Designing a minibinder against a Saccharomonospora polyketide cyclase

A histidine sits on a helix of our target, near two phenylalanines and alongside an exposed β-strand edge. The target is a Saccharomonospora protein of the polyketide cyclase/dehydrase and lipid transport family, possibly a single domain of it.

Target: MITITHTQTVGASPDQWEHCLERLERKARAPMGFVPAIVGCSVLAEYDDGFLRRIELPDGTRLRERVFVHSADHFVFDQVDDPDLTAIENRLTVSEGEIRFTIRVTLSAKGTERAFGDVEWFRGTHDYFGSTVESIVAGLAAHRD

Starting binder: MELTEKEKKFLEDMQEFFDEEWGGKDHPSALELEIESNGEIYTLYASKFDPDYETYYFKRKKK

This is the structural model for those sequences.
Amino acid sequence: MITITHTQTVGASPDQWEHCLERLERKARAPMGFVPAIVGCSVLAEYDDGFLRRIELPDGTRLRERVFVHSADHFVFDQVDDPDLTAIENRLTVSEGEIRFTIRVTLSAKGTERAFGDVEWFRGTHDYFGSTVESIVAGLAAHRD
Amino acid sequence: MELTEKEKKFLEDMQEFFDEEWGGKDHPSALELEIESNGEIYTLYASKFDPDYETYYFKRKKK
């Protein structure tokens, strides 16, 4: 099993914590503008512990994600339609006087074997999530009008 | 217990990749790659939050 973790400082002061939490939830429900690869999103169902969403990629691919909201600062996106990923985790923390955002990606057994056999695919996947973190962090830090 | 040959190869490739990614480009504040094999966890780690943030290595966390 392979897990990728990217953490980056959010360019907002700790007194903007509630703003970052609000935007994190907004990103989970409407990721357009936070995640460049997502061009559409619909919330298909609501549950006590989260929701089901369907994202659309630029090539028309649609993927369902079962979102668990563990807390306002902790979201888990179980991957329903991606055979190479099990879950993507978003976490927002305050550490050493700064706000930090973490994405954690867990590969499925199939995705793990693919990574071992196709290192260029894995590098591309790793780089994609690194770029995604940068974009998300910029959105979380966006100045409120 | 030891990593399989493909796991060793992957970690070596990722060591080189982390050296390349960390060594002078814009990058995340911290980066971690974790591999679990045969009940043991191997971690490749680099962090700007570490005073020696250009230092990373594989760790054996559990036997």
């Amino acid at each position: 099993m392979i897990t990728i973790t990217h953490t980056q400082t959010v360019g907002a002061s700790p007194d903007q914590w509630e703003h970052c939490l609000e935007r994190l939830e907004r990103k989970a429900r409407a990721p357009m503008g936070f995640v460049p690869a997502i061009v559409g999103c619909s919330v298909l169902a609501e549950y006590d512990d989260g929701f089901l969403r369907r994202i659309e990629l630029p090539d028309g691919t649609r993927l369902r994600e079962r979102v668990f909201v563990h807390s306002a600062d902790h979201f888990v996106f179980d991957q329903v339609d991606d055979p190479d990923l099990t879950a993507i985790e978003n976490r927002l923390t305050v550490s050493e006087g700064e706000i930090r955002f973490t994405i954690r990606v867990t590969l499925s057994a199939k995705g793990t074997e693919r990574a071992f056999g196709d290192v260029e695919w894995f590098r591309g996947t790793h780089d994609y999530f690194g770029s995604t973190v940068e974009s998300i962090v910029a959105g979380l830090a966006a100045h409120r009008d | 217990m030891e990593l399989t040959e493909k796991e060793k190869k992957f970690l070596e490739d990722m060591q080189e990749f982390f050296d390349e990614e960390w060594g002078g480009k814009d990058h995340p504040s911290a980066l971690e790659l974790e591999i679990e094999s045969n009940g043991e966890i191997y971690t490749l780690y680099a962090s700007k939050f570490d005073p020696d943030y250009e230092t990373y290595y594989f760790k054996r966390k559990k036997k």

The 63-residue binder lays its helix against that histidine, His126, and the nearby target residues Phe116 and Phe122, while its first strand pairs with the target's edge. Every structure and change in binding here is computed, not measured. Substitutions are always in the binder, and each mutant is built on and compared with the running best, initially the starting design.

Problem: Lys6 makes a salt bridge with target Glu113 and touches Phe116, while Phe17 meets target Arg123, His126 and Asp127. Is Lys6→Arg + Phe17→Leu predicted to strengthen, weaken or preserve binding?

Solution: Preserve it, by this estimate, so the starting design stays. Arginine keeps the positive charge and lysine's contacts. The smaller Leu17 reaches only target His126, at little apparent cost.

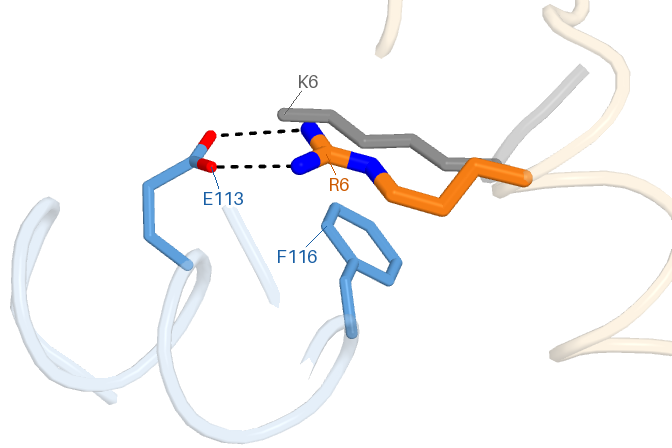
Lys6→Arg beside Glu113 and Phe116, with the old side chain gray, the new one orange and target residues blue. In every panel, a dashed line is a polar contact in that particular model; the text goes by what most predictions agree on, which may be fewer bonds.

Problem: Glu20 forms a salt bridge with target Arg123, and Ser29 lies along target Thr7, Gln8 and Thr9. Does Glu20→Leu + Ser29→Glu improve predicted binding?

Solution: No, it's roughly neutral, and is not kept. Leu20 loses the bridge, while Glu29 trades a backbone bond to target Thr7 for more contact with Thr9. Gains and losses may cancel.

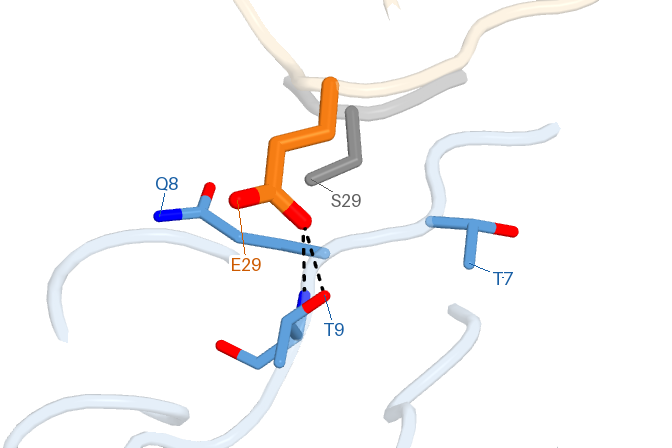
Ser29→Glu with target Thr7, Gln8 and Thr9.

Problem: Phe10 nestles among target Ile2, Ala115, Phe116 and Phe122, and Glu32 pairs backbones with target Thr5. With Phe10→Asn + Glu32→Leu, would the modelled complex be more or less stable?

Solution: Less stable, so we discard it. The binder cannot be placed reliably, leaving its contacts unknown. Plausibly, a small polar asparagine suits this greasy pocket poorly.

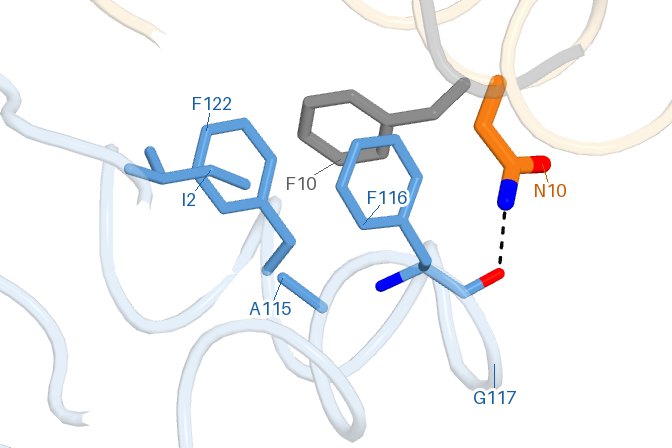
Phe10→Asn with target Ile2, Ala115, Phe116 and Phe122.

Problem: Lys6 and Glu7 both touch target Phe116, Lys6 also bridges to Glu113, and Ala30 pairs with target Thr7. Is Lys6→Ile + Glu7→Trp + Ala30→Glu predicted to bind worse than the running best?

Solution: Yes, worse, and it is dropped. Its position on the target is uncertain. Isoleucine cannot form a salt bridge, but any of these substitutions could be responsible.

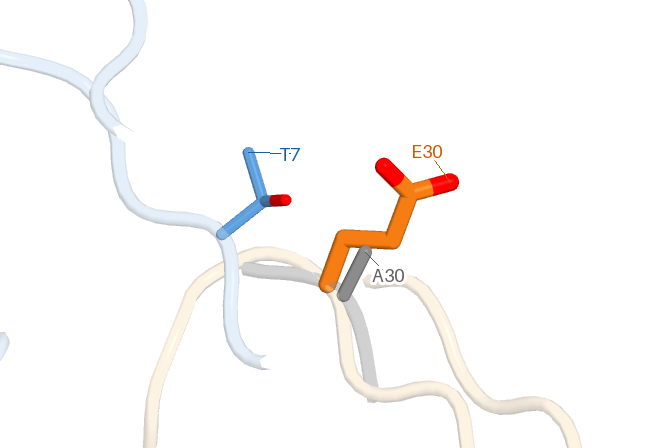
Ala30→Glu beside target Thr7.

Problem: Ala30 pairs with target Thr7, and Leu31 rests against target His6 and His126. Does Ala30→Thr + Leu31→Thr make a better binder in the prediction?

Solution: Yes, it does, and this becomes the running best. Thr30 keeps the pairing, and Thr31 hydrogen-bonds to both histidines and the target's Thr5 backbone. Binder Trp22 and Pro28 now reach target His126 and Glu134 respectively, though Ser29 loses its contacts. Threonine favors strands, and its hydroxyl probably suits the histidines.

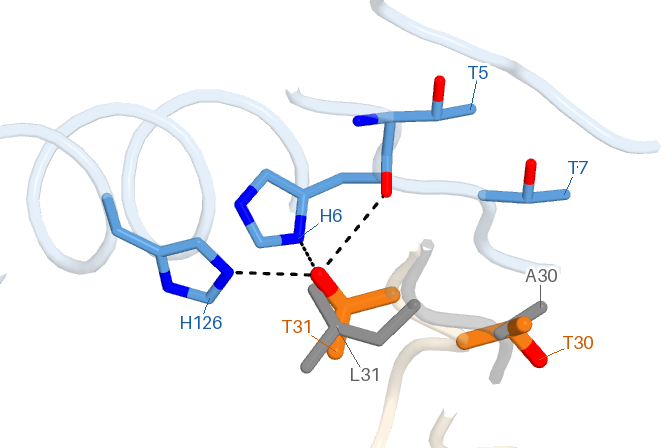
Leu31→Thr + Ala30→Thr with target Thr5, His6, Thr7 and His126.

Problem: Leu33 touches target Phe122, while Glu34 pairs with target Thr3 and bridges to Arg104. Would you expect Leu33→Val + Glu34→Asp to strengthen, weaken or preserve binding?

Solution: Strengthen it, by this estimate, and both carry forward. The Phe122 and Thr3 contacts survive, but the salt bridge goes. The contacts don't explain the gain, though valine's preference for strands may help.

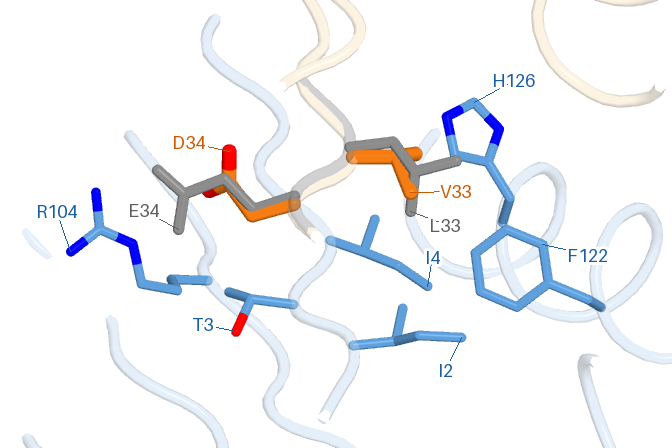
Glu34→Asp + Leu33→Val with target Thr3, Arg104 and Phe122.

Problem: Phe10 fills its pocket, now also touching target Val119, and Glu32 pairs with target Thr5. Does Phe10→His + Glu32→Arg improve computed binding?

Solution: No, it makes it far worse, and is rejected. Arg32 keeps the pairing. His10 hydrogen-bonds to the target's Ala115 backbone and touches Phe116, but loses Ile2, Val119 and Phe122. Binder Lys6 also loses its salt bridge. A polar ring seems a poor replacement for hydrophobic packing.

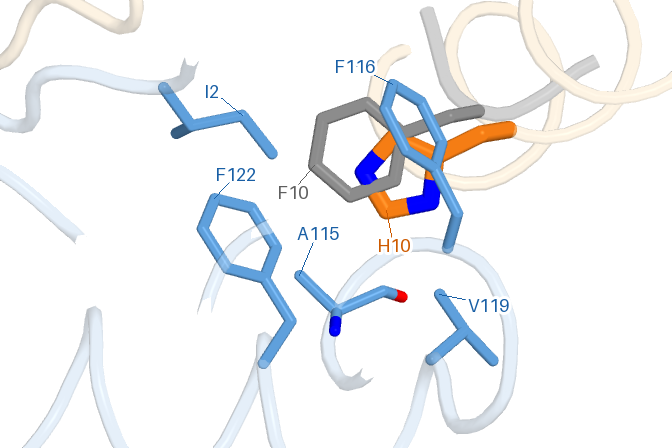
Phe10→His with target Ile2, Ala115, Phe116, Val119 and Phe122.

Problem: Thr31 hydrogen-bonds to target Thr5, His6 and His126, and Val33 touches target Phe122. Would Thr31→Leu + Val33→Phe make the modelled complex more or less stable?

Solution: Much less stable, so neither stays. Leu31 touches the histidines without hydrogen bonding, and binder Trp22 and Pro28 lose contact. Phe33 additionally reaches target Ile2 and Ile4, but its bulk may crowd the interface.

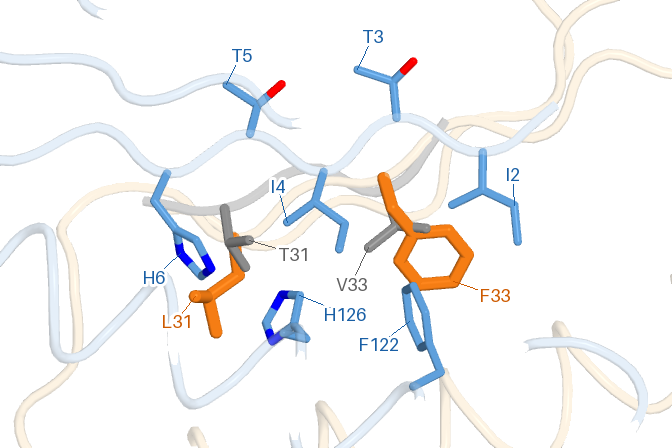
Thr31→Leu + Val33→Phe with target Ile2, Ile4, His6, Phe122 and His126.

Problem: Gly23, in a loop, makes no lasting target contact, and Ile35 touches target Phe116. Is Gly23→Glu + Ile35→Leu expected to bind worse than the running best?

Solution: No, it's better, and we keep it. Glu23 stays clear of the target and Leu35 still meets Phe116. Target Val119 now touches binder Asp13 instead of Phe10. Nothing here clearly explains the improvement.

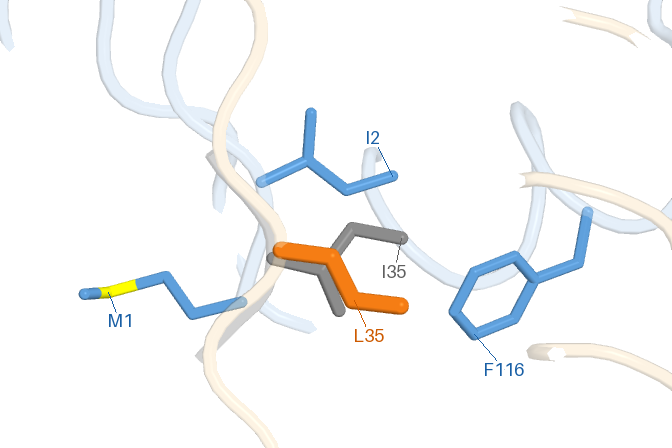
Ile35→Leu with target Met1, Ile2 and Phe116.

Problem: Phe10 occupies its pocket, Glu32 pairs with target Thr5, and Val33 touches target Phe122. Does Phe10→Val + Glu32→Pro + Val33→Leu make a better predicted binder?

Solution: No, a far worse one, with no dependable placement, and it is discarded. Valine probably underfills the pocket, and proline lacks the backbone NH used in strand pairing.

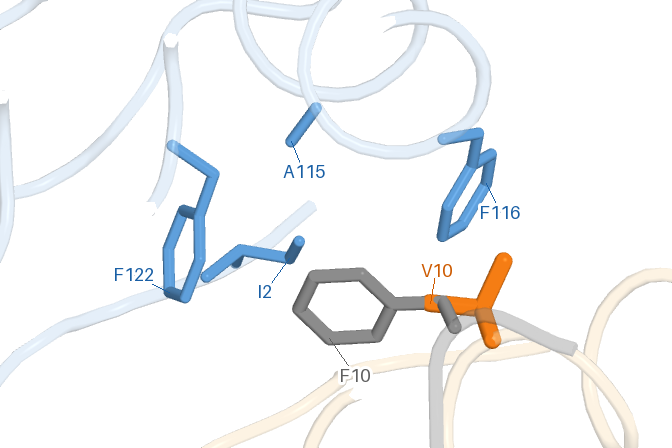
Phe10→Val with target Ile2, Ala115, Phe116 and Phe122.

Problem: Glu7 touches target Phe116, and Pro28 meets target Gln8 and Glu134. Is Glu7→Gln + Pro28→Thr predicted to strengthen, weaken or preserve binding?

Solution: Strengthen it, giving a new running best. Gln7 keeps its contact, while Thr28 only grazes target Thr7 and Gln8. Binder Phe18 regains an earlier contact with target His126, and Thr31 loses its bond to Thr5. Removing proline may relax the strand, but the cause is unclear.

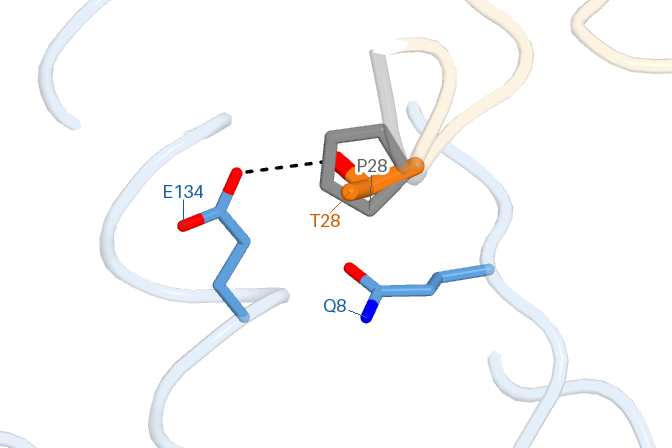
Pro28→Thr with target Gln8 and Glu134.

Problem: Phe17 lies against target Arg123 and His126, while Leu44 has no regular target contact. Does Phe17→Tyr + Leu44→Ile improve modelled binding?

Solution: No, it's roughly neutral, and is left behind. Tyr17 keeps target Arg123 and hydrogen-bonds to Asp127, but loses His126, perhaps an even trade. Ile44 stays outside the interface.

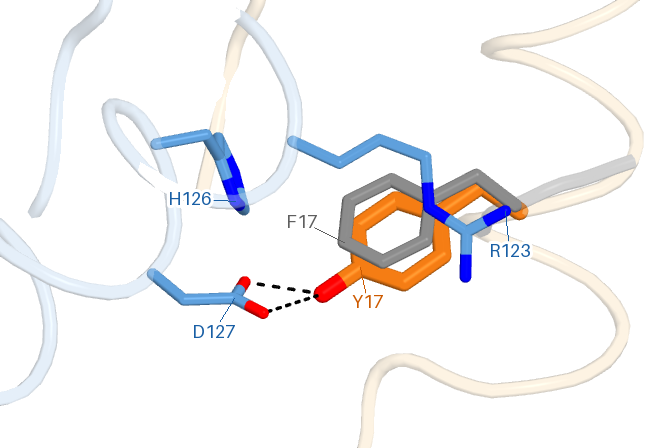
Phe17→Tyr with target Arg123, His126 and Asp127.

Problem: Phe17 has those same neighbors, and Glu54 sits outside the interface. With Phe17→Tyr + Glu54→Lys, would the predicted complex be more or less stable?

Solution: About equally stable, so the running best stands. Tyr17 touches target Arg123 and His126, this time hydrogen-bonding to the histidine, and Lys54 gains no partner. An exposed hydroxyl may bond just as happily with water.

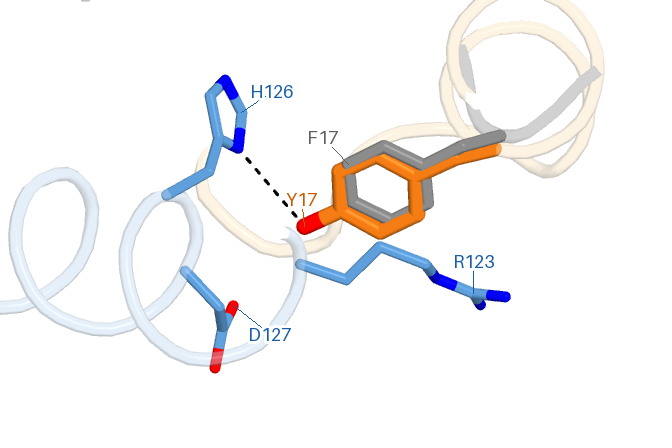
Phe17→Tyr beside target Arg123, His126 and Asp127.

Problem: Met14 touches target Phe122, and Thr31 hydrogen-bonds to target His6 and His126. Is Met14→Trp + Thr31→His predicted to bind worse than the running best?

Solution: Yes, worse, so we drop it. Trp14 spreads across target Phe122, Arg123 and His126, but His31 merely touches His6, and binder Asp13 and Phe18 lose contact. Crowding and lost hydrogen bonds may both contribute.

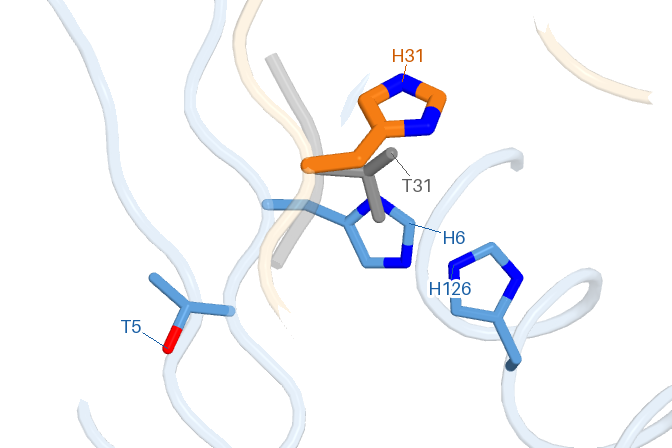
Thr31→His with target Thr5, His6 and His126.

Problem: Phe17 meets target Arg123 and His126, and Glu36 pairs backbones with target Met1. Does Phe17→Leu + Glu36→Lys make a better binder in the model?

Solution: No, a much worse one, and it is rejected. Leu17 holds only target Arg123, while Lys36 keeps the pairing and leans on Met1. Leu17 was tolerated earlier, so suspicion falls on a positive charge near the target's amino terminus, although the surrounding binder has since changed.

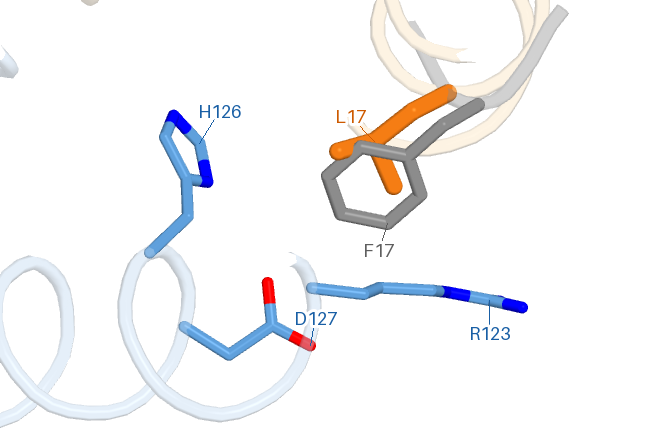
Phe17→Leu with target Arg123, His126 and Asp127.

Problem: Met14 touches target Phe122, Phe17 meets target Arg123 and His126, and Thr28 skims target Thr7 and Gln8. Would you expect Met14→Ile + Phe17→Tyr + Thr28→Asn to strengthen, weaken or preserve binding?

Solution: Strengthen it, by this estimate, and all three carry forward. Ile14 and Tyr17 keep the old contacts, while Asn28 extends the backbone pairing to target Thr9. Earlier Tyr17 mutants were neutral, so the longer pairing or Ile14's fit seems the likelier cause.

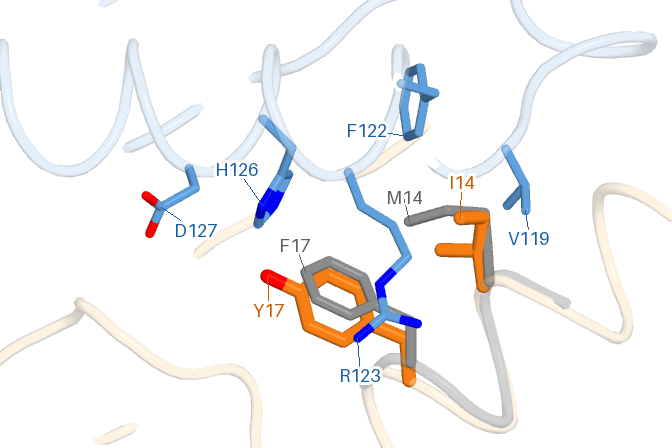
Phe17→Tyr + Met14→Ile with target Phe122, Arg123 and His126.

Problem: His27, Tyr56 and Lys63 all lack persistent target contacts. Does His27→Glu + Tyr56→Leu + Lys63→Gln improve predicted binding?

Solution: No, it's roughly neutral, and is not kept. The new residues also stay off the target. Elsewhere, shifts may offset each other: binder Glu21 gains a salt bridge with target Arg123, while Asn28 loses its backbone pairing.

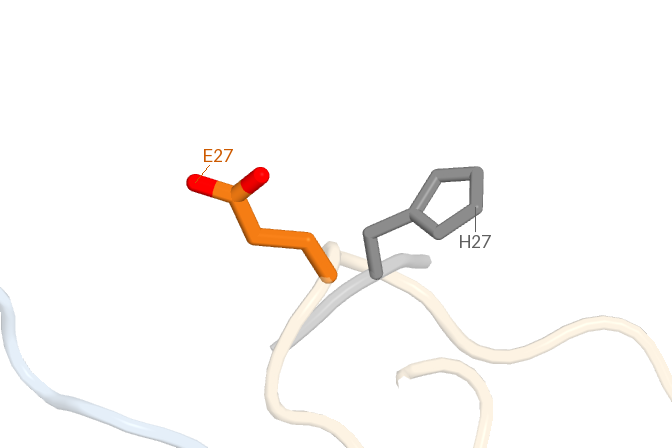
His27→Glu, with no target residue near enough to draw.

Problem: Gln7 touches target Phe116, and Trp22 rests against target His126. Would Gln7→His + Trp22→Leu make the computed complex more or less stable?

Solution: Less stable, so the running best remains. His7 keeps its contact, but binder Leu22 and Tyr17 both lose target His126. Binder Glu21 also approaches the like-charged target Asp127. Losing aromatic cover over His126 probably outweighs a new bridge from binder Lys25 to target Glu134.

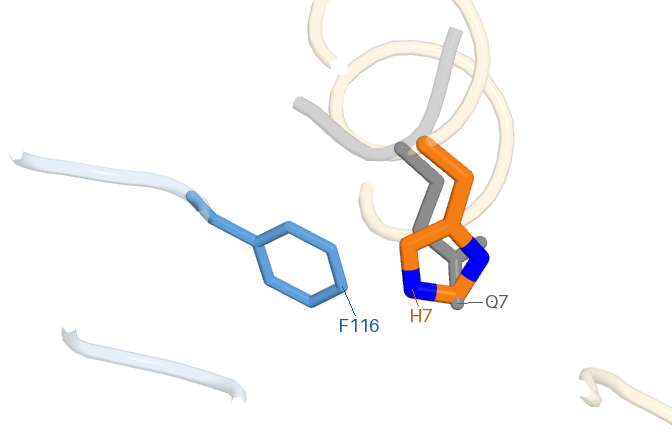
Gln7→His beside target Phe116.

The best design overall is the one that gained Met14→Ile + Phe17→Tyr + Thr28→Asn. It has a confidently modelled interface and is predicted to bind far better than the start.

Final binder: MELTEKQKKFLEDIQEYFDEEWEGKDHNSTTEVDLESNGEIYTLYASKFDPDYETYYFKRKKK

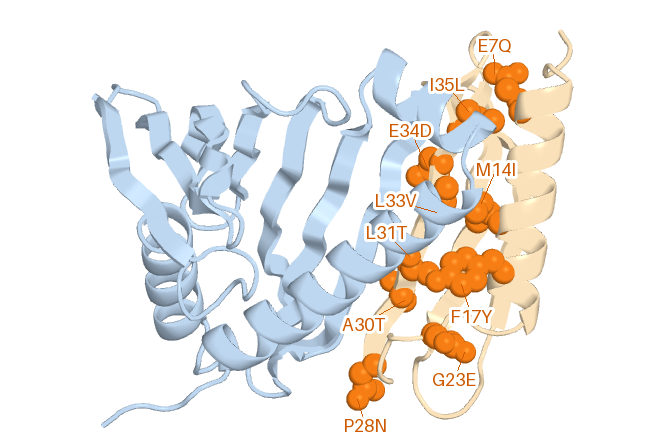
The final complex, with the target pale blue, the binder pale orange and side chains that differ from the start as orange spheres.

So what does this target want? The predictions favor a binder strand, positions 28 to 36, paired with the target's edge from Met1 to Thr9. Along it they prefer threonine at 31 to hydrogen-bond with target His6 and His126, a compact valine at 33 against target Phe122, and leucine at 35 against target Phe116.

On the binder's helix, they favor Phe10 in the hydrophobic pocket, a medium-sized nonpolar residue at 14, and a positive charge at 6 facing target Glu113. Binder Tyr17, Phe18 and the loop's Trp22 surround target His126 with rings, with phenylalanine serving about as well at 17.

The predictions disfavor small or polar residues at 10, bulky rings at 14 and 33, leucine or histidine at 31, proline at 32, lysine at 36 and shrinking Trp22. These substitutions all came with others, so each warning is an inference from combined changes.